Biochemist: An arginine, the first of a pair in a proline-flanked loop, marks our site on a DUF2917 domain-containing protein from unclassified Roseateles.

The target: MNTASIDAQELALPRRGPVQHLDCEAGAAAELLVLEGRVWLTREGWLDDHFLAAGERWTVAGPARLHVSADGGDAALLALRRRSG

The starting antibody Fv: VH: EVQLQQSGAELVKPGASVKLSCKASGYTFTSYNMHWVKQRPGQGLEWIGLIDPDSDKTYYNEKFKTRATLTVDKSSSTAYMQLSSLTSEDSAVYYCARTYARYYYLELGVWGTGTTVTVSS VL: QIVLTQSPALMAASPGEKVTITCSVSSSVISRLLHWYQQKSETSPKPWIYGTSNLASGVPIRFSGSGSGTSYSLTISSLEAEDAATYYCQQSDYMPWTFGGGTKLEIK

Modelled complex:
């Protein structure tokens, strides 16, 4: 896993809000770090659910579409890093 | 260069319906949710709902759920709001709005020009 | 739903004065999801401060925002005539999104 660039941003997931979609392009990777709250995460086309608490990380190689939302009754914050190369 | 151009003023009778449009330009229409906001004269702002133009999934403020319908036409990059069973309480300016960034703080960073709806008695 | 109560609803102040507008939130929200808008007569609202303390593009540095939990504020360090407007707070923490009732700021 090597990248030519790193792109990082904060994402907020509101309570009772819409499920949010994160795309990772072919040839790229994404790492999610939960900063606050709890996150329910799924990958389109896959059966596994992932529940992440504050401090937990999760990574994916593209192509992928992720579905994320706050879990556990509070809003959540994520850090998202994308690597392309 | 991101712009949301809304349709012109509407004068309608009580009990009728109106369909307002919001044409988006300068960005990938399906990548951002479209929100709708009501403002009555001299009054504050009220969130009506949002539509995800990629999936057509809608989310409504319960206050408007039975009378408002949000749709999109992806081919023309246009969002629509239909409001039915109009009363004088529906006389207002209606805005479409988009978040500044898809994943960021979810503030409504881009607002349409607004459409004034007047419900005549 | 979450109710945002702004205070005062209406105020007037002289150029050069410090102005503080408050937004009380009926249950705690995260600061990243509390925003402020400026609206002048006959125009659309403009994003002004987002995520409690971040100035939107083009907003003068005399504006600042602060707060956490249930208590937030917008401050103008030295009022200018162009700042006359109505200011709204808004939360995007818990759907439905809700706005405060607005604070109309006038110049004496």
């Amino acid at each position: 896993m090597n990248t030519a660039s790193i792109d990082a941003q904060e994402l907020a997931l509101p309570r009772r809000g819409p499920v949010q979609h994160l795309d990772c392009e072919a040839g790229a990777a994404a790492e999610l770090l939960v900063l606050e709250g709890r996150v329910w995460l799924t990958r389109e086309g896959w059966l596994d659910d992932h529940f992440l608490a504050a401090g937990e990380r999760w990574t994916v190689a593209g192509p992928a579409r992720l579905h994320v939302s706050a879990d556990g009754g509070d809003a959540a914050l994520l850090a998202l890093r994308r690597r392309s190369g | 260069e991101v712009q949301l151009q809304q349709s012109g003023a509407e004068l309608v009778k009580p009990g009728a319906s109106v369909k307002l449009s919001c044409k988006a330009s300068g960005y990938t229409f399906t990548s951002y949710n479209m929100h709708w906001v009501k403002q009555r004269p001299g009054q504050g702002l009220e969130w009506i709902g949002l539509i995800d133009p990629d999936s057509d999934k809608t989310y409504y403020n319960e206050k408007f759920k039975t009378r408002a319908t949000l749709t999109v036409d992806k081919s023309s990059s246009t969002a629509y709001m239909q409001l039915s069973s109009l009363t004088s309480e529906d006389s207002a300016v209606y805005y479409c709005a988009r978040t500044y960034a898809r994943y960021y703080y979810l503030e409504l960073g881009v607002w349409g020009t607004g459409t004034t709806v007047t419900v005549s008695s | 739903q979450i109710v945002l109560t702004q205070s005062p609803a209406l105020m007037a102040a002289s150029p050069g004065e410090k102005v503080t507008i408050t937004c009380s939130v009926s249950s705690s929200v995260i600061s990243r999801l509390l925003h402020w808008y400026q609206q002048k007569s006959e125009t659309s609202p403009k994003p002004w401060i987002y995520g409690t303390s971040n100035l939107a593009s083009g907003v003068p540095i005399r504006f600042s925002g602060s707060g956490s939990g249930t208590s937030y504020s917008l401050t103008i360090s030295s009022l200018e005539a162009e700042d006359a407007a109505t200011y709204y707070c808004q939360q995007s923490d818990y759907m439905p999104w809700t706005f405060g009732g607005g604070t109309k700021l006038e110049i004496k």

Structural biologist: All structures and outcomes here are computed predictions, not assay results. HC and LC mark the binder's heavy and light chains, each numbered sequentially.

Biochemist: First come HC N33->G and HC Y103->R. N33 grazes target P18; Y103 lies against target L11, H21 and L22, hydrogen-bonding to H21's backbone. Is affinity intact?

Structural biologist: No, predicted affinity drops sharply, and no reliable pose emerges. Arginine may suit that largely hydrophobic patch poorly, but glycine could share the blame.

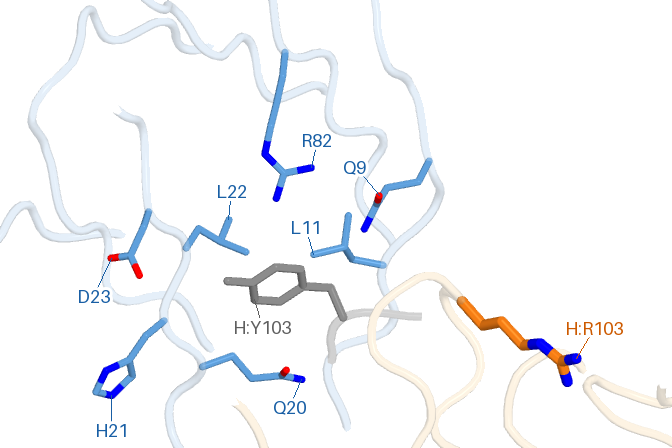
HC Y103->R overlaid on the earlier pose near target L11, H21 and L22, with old side chain gray, new orange and target blue. Throughout, dashed lines are the polar contacts of just the one model drawn; the text counts only contacts that most of the models share.

Biochemist: HC Y104 rests on target Q9 and pairs backbones with A12; LC Y94 lies against target R15 and R16, hydrogen-bonding to R16. Do HC Y104->S and LC Y94->R make a poorer binder?

Structural biologist: Yes, far poorer by prediction, with no dependable pose. Lost aromatic packing or repulsion between arginines could be responsible.

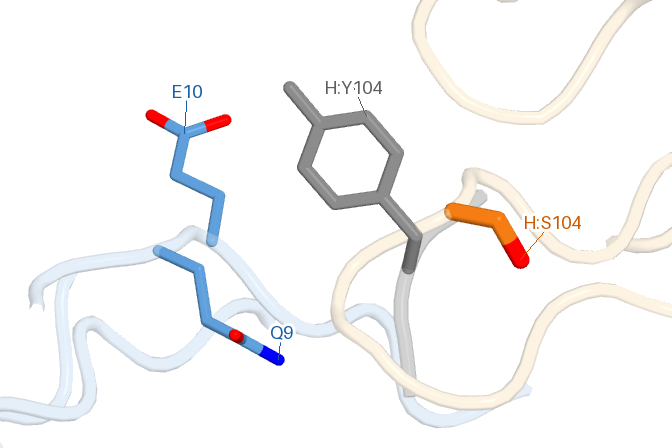
HC Y104->S overlaid on the earlier pose, by target Q9 and E10.

Biochemist: LC S92, in CDR-L3, only brushes target P14. What does S92->A do to affinity?

Structural biologist: Raises it, in the prediction, so this becomes the working design. Alanine still just brushes P14, while HC Y103 gains packing on target Q9. The contacts don't clearly explain the gain.

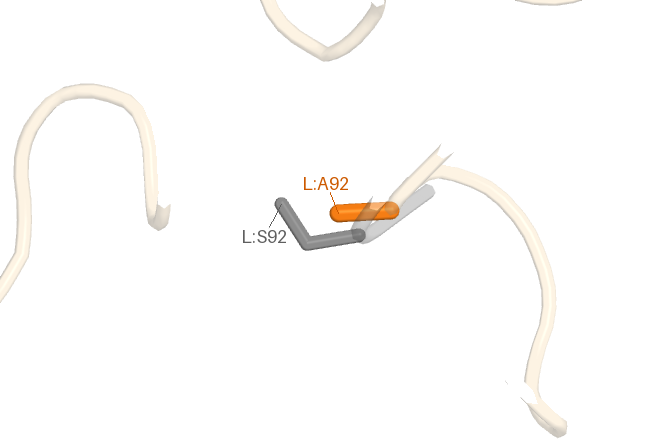
LC S92->A, with no target residue close enough to draw.

Biochemist: HC N33 grazes target P18; HC Y59 packs against it and now hydrogen-bonds to target V19's backbone. Are N33->F and Y59->D harmful or helpful?

Structural biologist: Harmful, the prediction says. F33 reaches target P18 and Q20, but D59 only skims R16 and P18, and LC W97 loses P18. The new ring may not repay the packing lost around that proline.

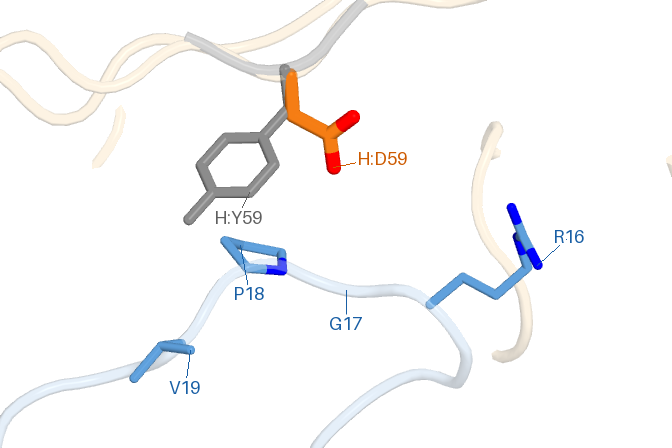
HC Y59->D beside target R16, G17, P18 and V19.

Biochemist: LC S28's backbone hydrogen-bonds to target R15, and LC Y94 contacts both arginines. After S28->V and Y94->H, does binding go down?

Structural biologist: Yes, predicted binding falls steeply, leaving no trustworthy pose. Either edit might disturb the fit around R15.

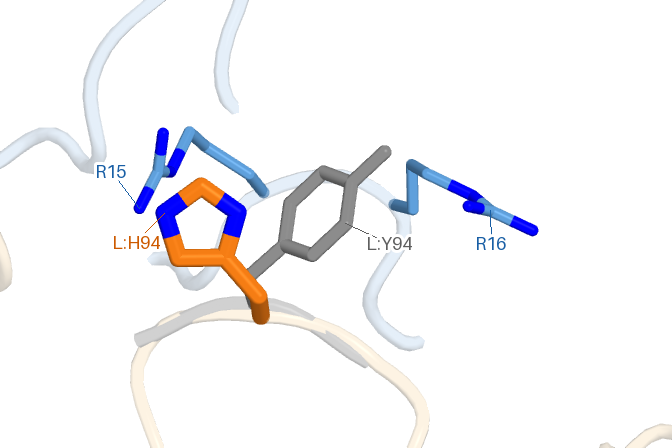
LC Y94->H overlaid on the earlier pose, by target R15 and R16.

Biochemist: HC Y59 holds target P18 and V19's backbone; HC L106 sits on target A12 and P14. How do Y59->L and L106->D alter the interaction?

Structural biologist: It is greatly diminished in the model, with no credible pose. Leucine lacks tyrosine's hydroxyl, and aspartate puts charge against a nonpolar surface; either could be costly.

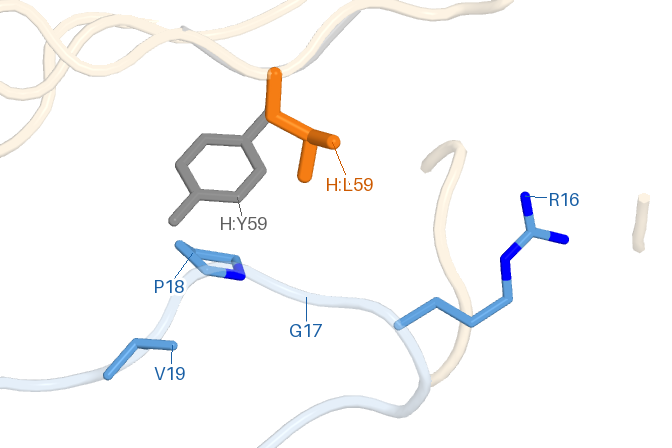
HC Y59->L overlaid on the earlier pose, by target P18 and V19.

Biochemist: HC N33 and HC R102 make only glancing contact, with target P18 and H21 respectively. Do N33->M and R102->Y leave affinity intact?

Structural biologist: Predicted affinity actually increases, and both join the working design. M33 packs against P18, while Y102 skims target Q9. CDR-H3's contacts rearrange: Y104 pairs backbones with target A12, Y105 packs and hydrogen-bonds with E10, and Y103 lets go of Q9, L11 and H21. Better proline coverage or the rearrangement could explain it.

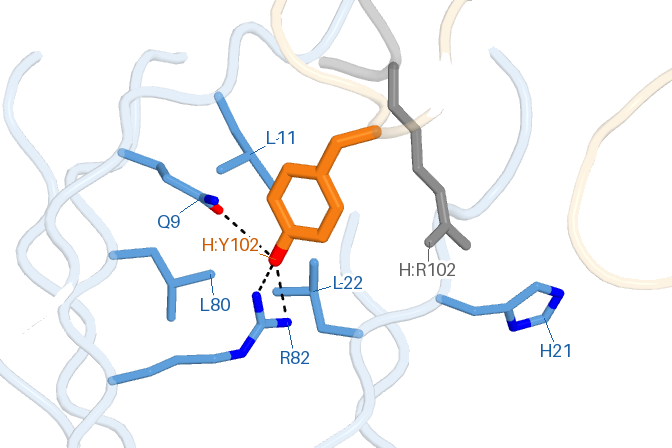
HC R102->Y near target Q9, L11, H21 and L22.

Biochemist: HC D52, in CDR-H2, hydrogen-bonds to target H21. Is D52->M a poorer binder?

Structural biologist: Yes, it is predicted to be poorer. Methionine only brushes target P18, V19 and Q20. HC D54 takes over H21 but loses its salt bridge to target R65, and the HC Y104 and Y105 hydrogen bonds go. Aspartate probably supports that polar network.

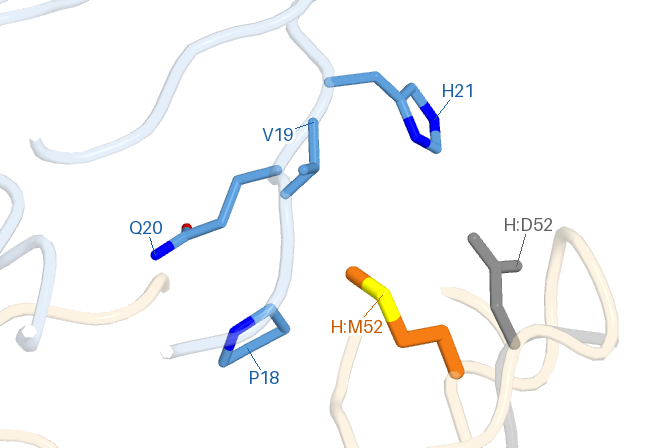
HC D52->M beside target P18, V19, Q20 and H21.

Biochemist: In CDR-L1, LC V29 grazes target R15 and LC I30 rests on target A75 and L77. What do V29->Y and I30->S do to affinity?

Structural biologist: Reduce it greatly, by prediction, with no convincing pose. Serine gives up hydrophobic bulk, and tyrosine may crowd the loop.

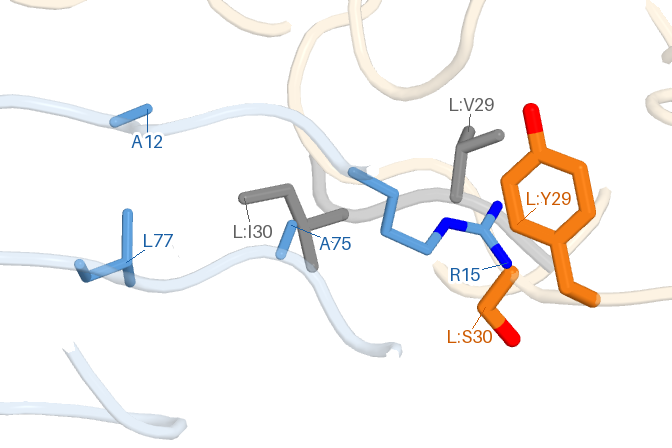
LC V29->Y and I30->S overlaid on the earlier pose, near target R15, A75 and L77.

Biochemist: LC S28 now just brushes target R15; LC R32 packs against target E10 and L77, salt-bridging E10. Are S28->L and R32->Q harmful or helpful?

Structural biologist: Very harmful, apparently, and the modelled pose shifts. L28 finds no lasting contact, and Q32 merely skims E10 and L77. Losing the charge pair is a plausible cause, though not isolated.

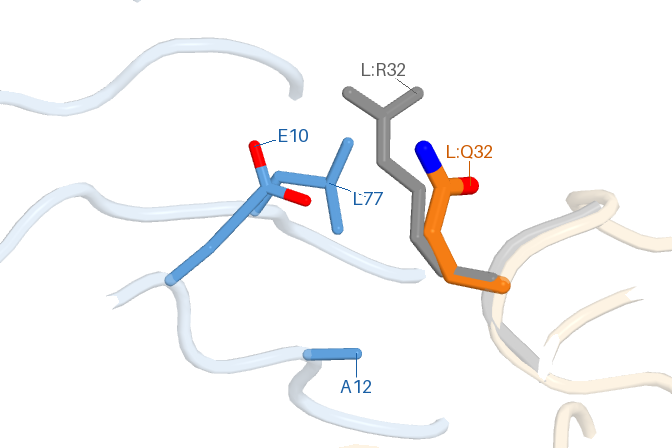
LC R32->Q by target E10, A12 and L77.

Biochemist: HC E107 has no stable target contact; LC Y94 lies against target R15 and R16. After HC E107->Q and LC Y94->E, does binding go down?

Structural biologist: No, predicted binding stays about level, so the working design stands. Q107 remains uninvolved, while E94 salt-bridges both arginines and HC Y102 gains target L11 and L22. But HC Y104 and LC M95 lose backbone hydrogen bonds, and HC D54 nears target E44, a like charge. Gains and losses may cancel.

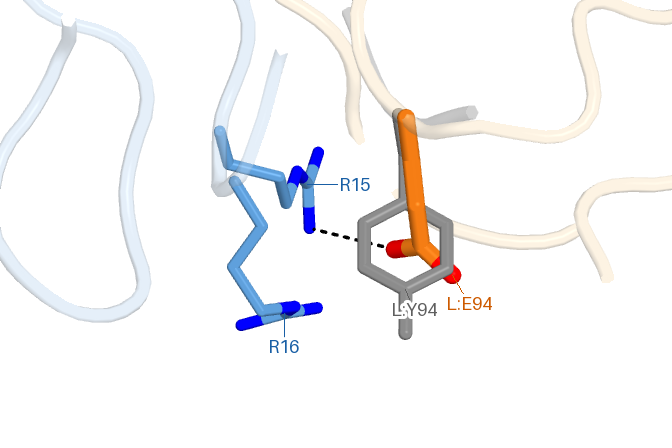
LC Y94->E beside target R15 and R16.

Biochemist: HC Y103 now lacks a steady contact, while HC Y105 packs and hydrogen-bonds with target E10. How do Y103->K and Y105->R alter the interaction?

Structural biologist: The predicted interaction is much diminished. K103 reaches target L11 and L22, but R105 doesn't hold E10, and HC Y104 loses its backbone pairing with A12. Opposite charge alone seems not to replace tyrosine's fit.

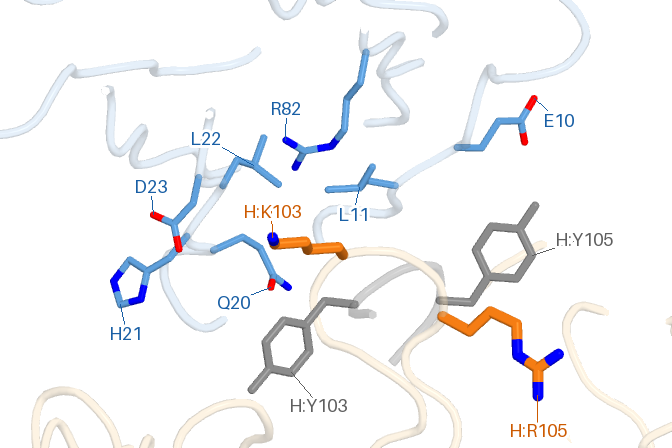
HC Y103->K and Y105->R near target E10, L11 and L22.

Biochemist: LC I30 rests on target A75 and L77; LC M95 pairs backbones with target R15 and packs against R16. Do I30->L and M95->E leave affinity intact?

Structural biologist: Computed affinity actually increases, and both enter the working design. L30 keeps only A75. E95 pairs backbones with R16 and packs against R16 and G17, while LC D93 gains hydrogen bonds to both arginines' backbones. HC Y59 loses its bond to target V19. An acid plausibly suits this basic loop, though E95 shows no salt bridge.

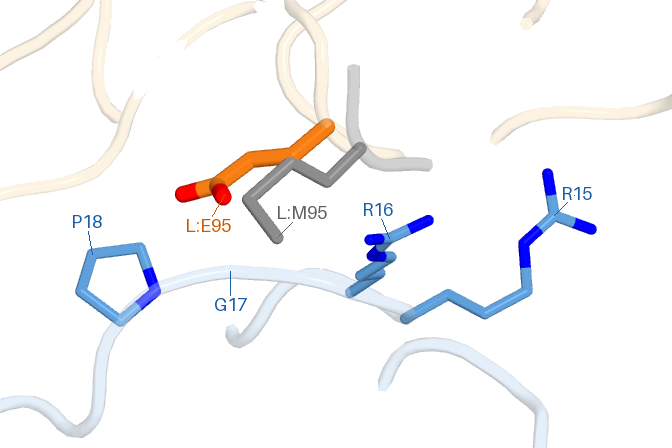
LC M95->E beside target R15, R16, G17 and P18.

Biochemist: HC Y59 still packs against target P18. Is Y59->R a poorer binder?

Structural biologist: Yes, far poorer in the prediction, with no reliable pose. Aromatic rings pack well on proline, and losing this one fits the aspartate and leucine results too.

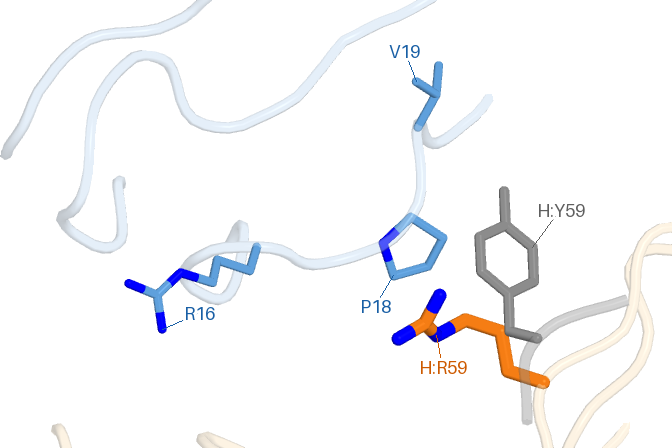
HC Y59->R overlaid on the earlier pose, by target R16, P18 and V19.

Biochemist: HC L106 sits on target P14. What does L106->F do to affinity?

Structural biologist: Reduces it markedly, by prediction. Phenylalanine keeps P14 and adds target Q20, so the contacts don't explain it. Perhaps the space is tailored to leucine.

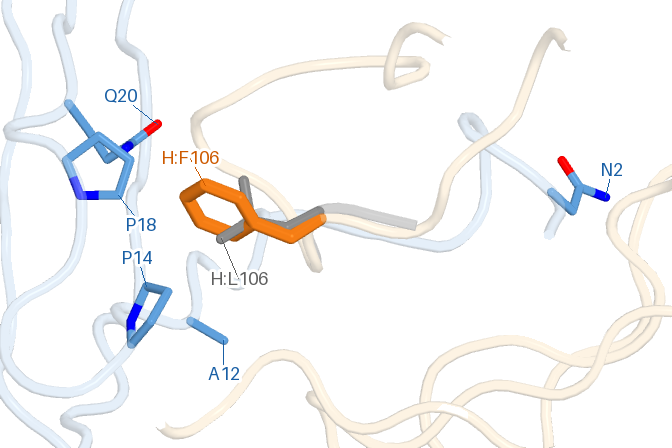
HC L106->F near target A12, P14, P18 and Q20.

Biochemist: HC M33 packs against target P18; HC D52 now has no persistent contact. Are M33->N and D52->M harmful or helpful?

Structural biologist: Very harmful, the model suggests, and no dependable pose remains. D52->M already hurt alone, perhaps through its neighbours, and asparagine presumably covers the proline less well.

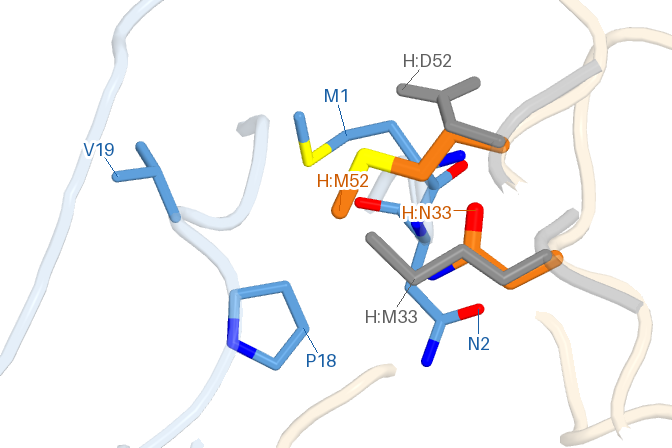
HC M33->N and D52->M overlaid on the earlier pose, near target P18 and V19.

Biochemist: HC M33 rests on target P18, and LC L30 on target A75. After reverting them, HC M33->N and LC L30->I, does binding go down?

Structural biologist: Yes, predicted binding goes down. I30 regains target L77, but N33 only grazes P18. That hints at methionine's value without isolating it.

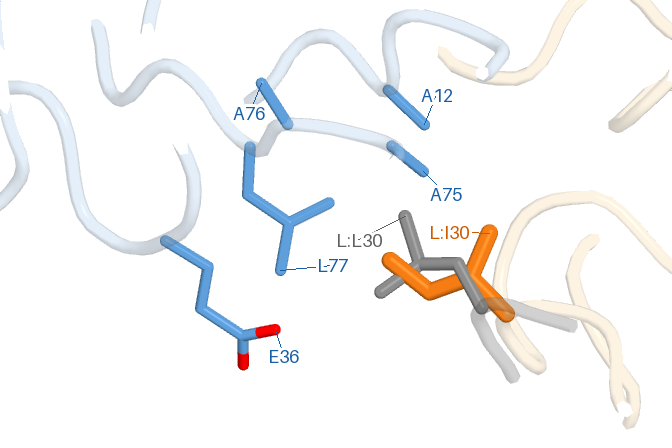
LC L30->I near target A75, A76 and L77.

Biochemist: Which design is best overall?

Structural biologist: The one carrying HC N33->M and R102->Y with LC I30->L, S92->A and M95->E. Its modelled interface is confident, and it is predicted to bind far better than the start.

Its sequence: VH: EVQLQQSGAELVKPGASVKLSCKASGYTFTSYMMHWVKQRPGQGLEWIGLIDPDSDKTYYNEKFKTRATLTVDKSSSTAYMQLSSLTSEDSAVYYCARTYAYYYYLELGVWGTGTTVTVSS VL: QIVLTQSPALMAASPGEKVTITCSVSSSVLSRLLHWYQQKSETSPKPWIYGTSNLASGVPIRFSGSGSGTSYSLTISSLEAEDAATYYCQQADYEPWTFGGGTKLEIK

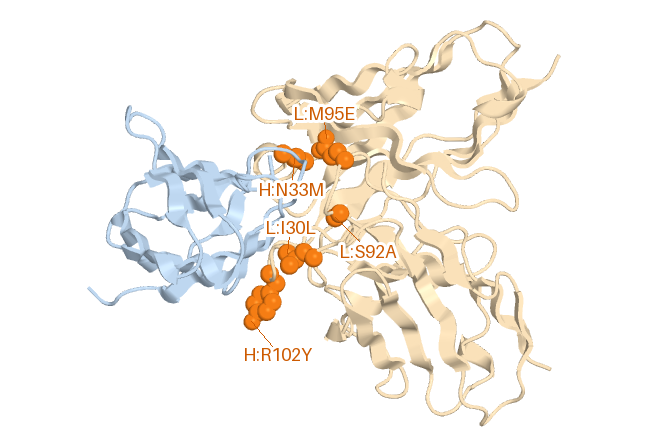
The final complex, target pale blue and binder pale orange, with changed side chains as orange spheres.

Biochemist: So what does this target want?

Structural biologist: The predictions favor nonpolar cover for its prolines: HC M33 and aromatic Y59 on P18, HC L106 and LC L33 on P14. Target R15 and R16 suit LC D93, Y94 and E95, acids flanking an aromatic, with backbone hydrogen bonds. Along the target's strand, HC Y104 pairs with A12, while HC Y105 and positively charged LC R32 hold E10. Aliphatic LC L30 covers target A75, and acidic HC D54 meets target R65.

They favor keeping HC D52 and the small LC A92, and avoiding arginine at HC 59 or phenylalanine at HC 106. Less certainly, because those edits came in pairs, they disfavor basic replacements for the CDR-H3 tyrosines or LC Y94, and losing the charge of LC R32.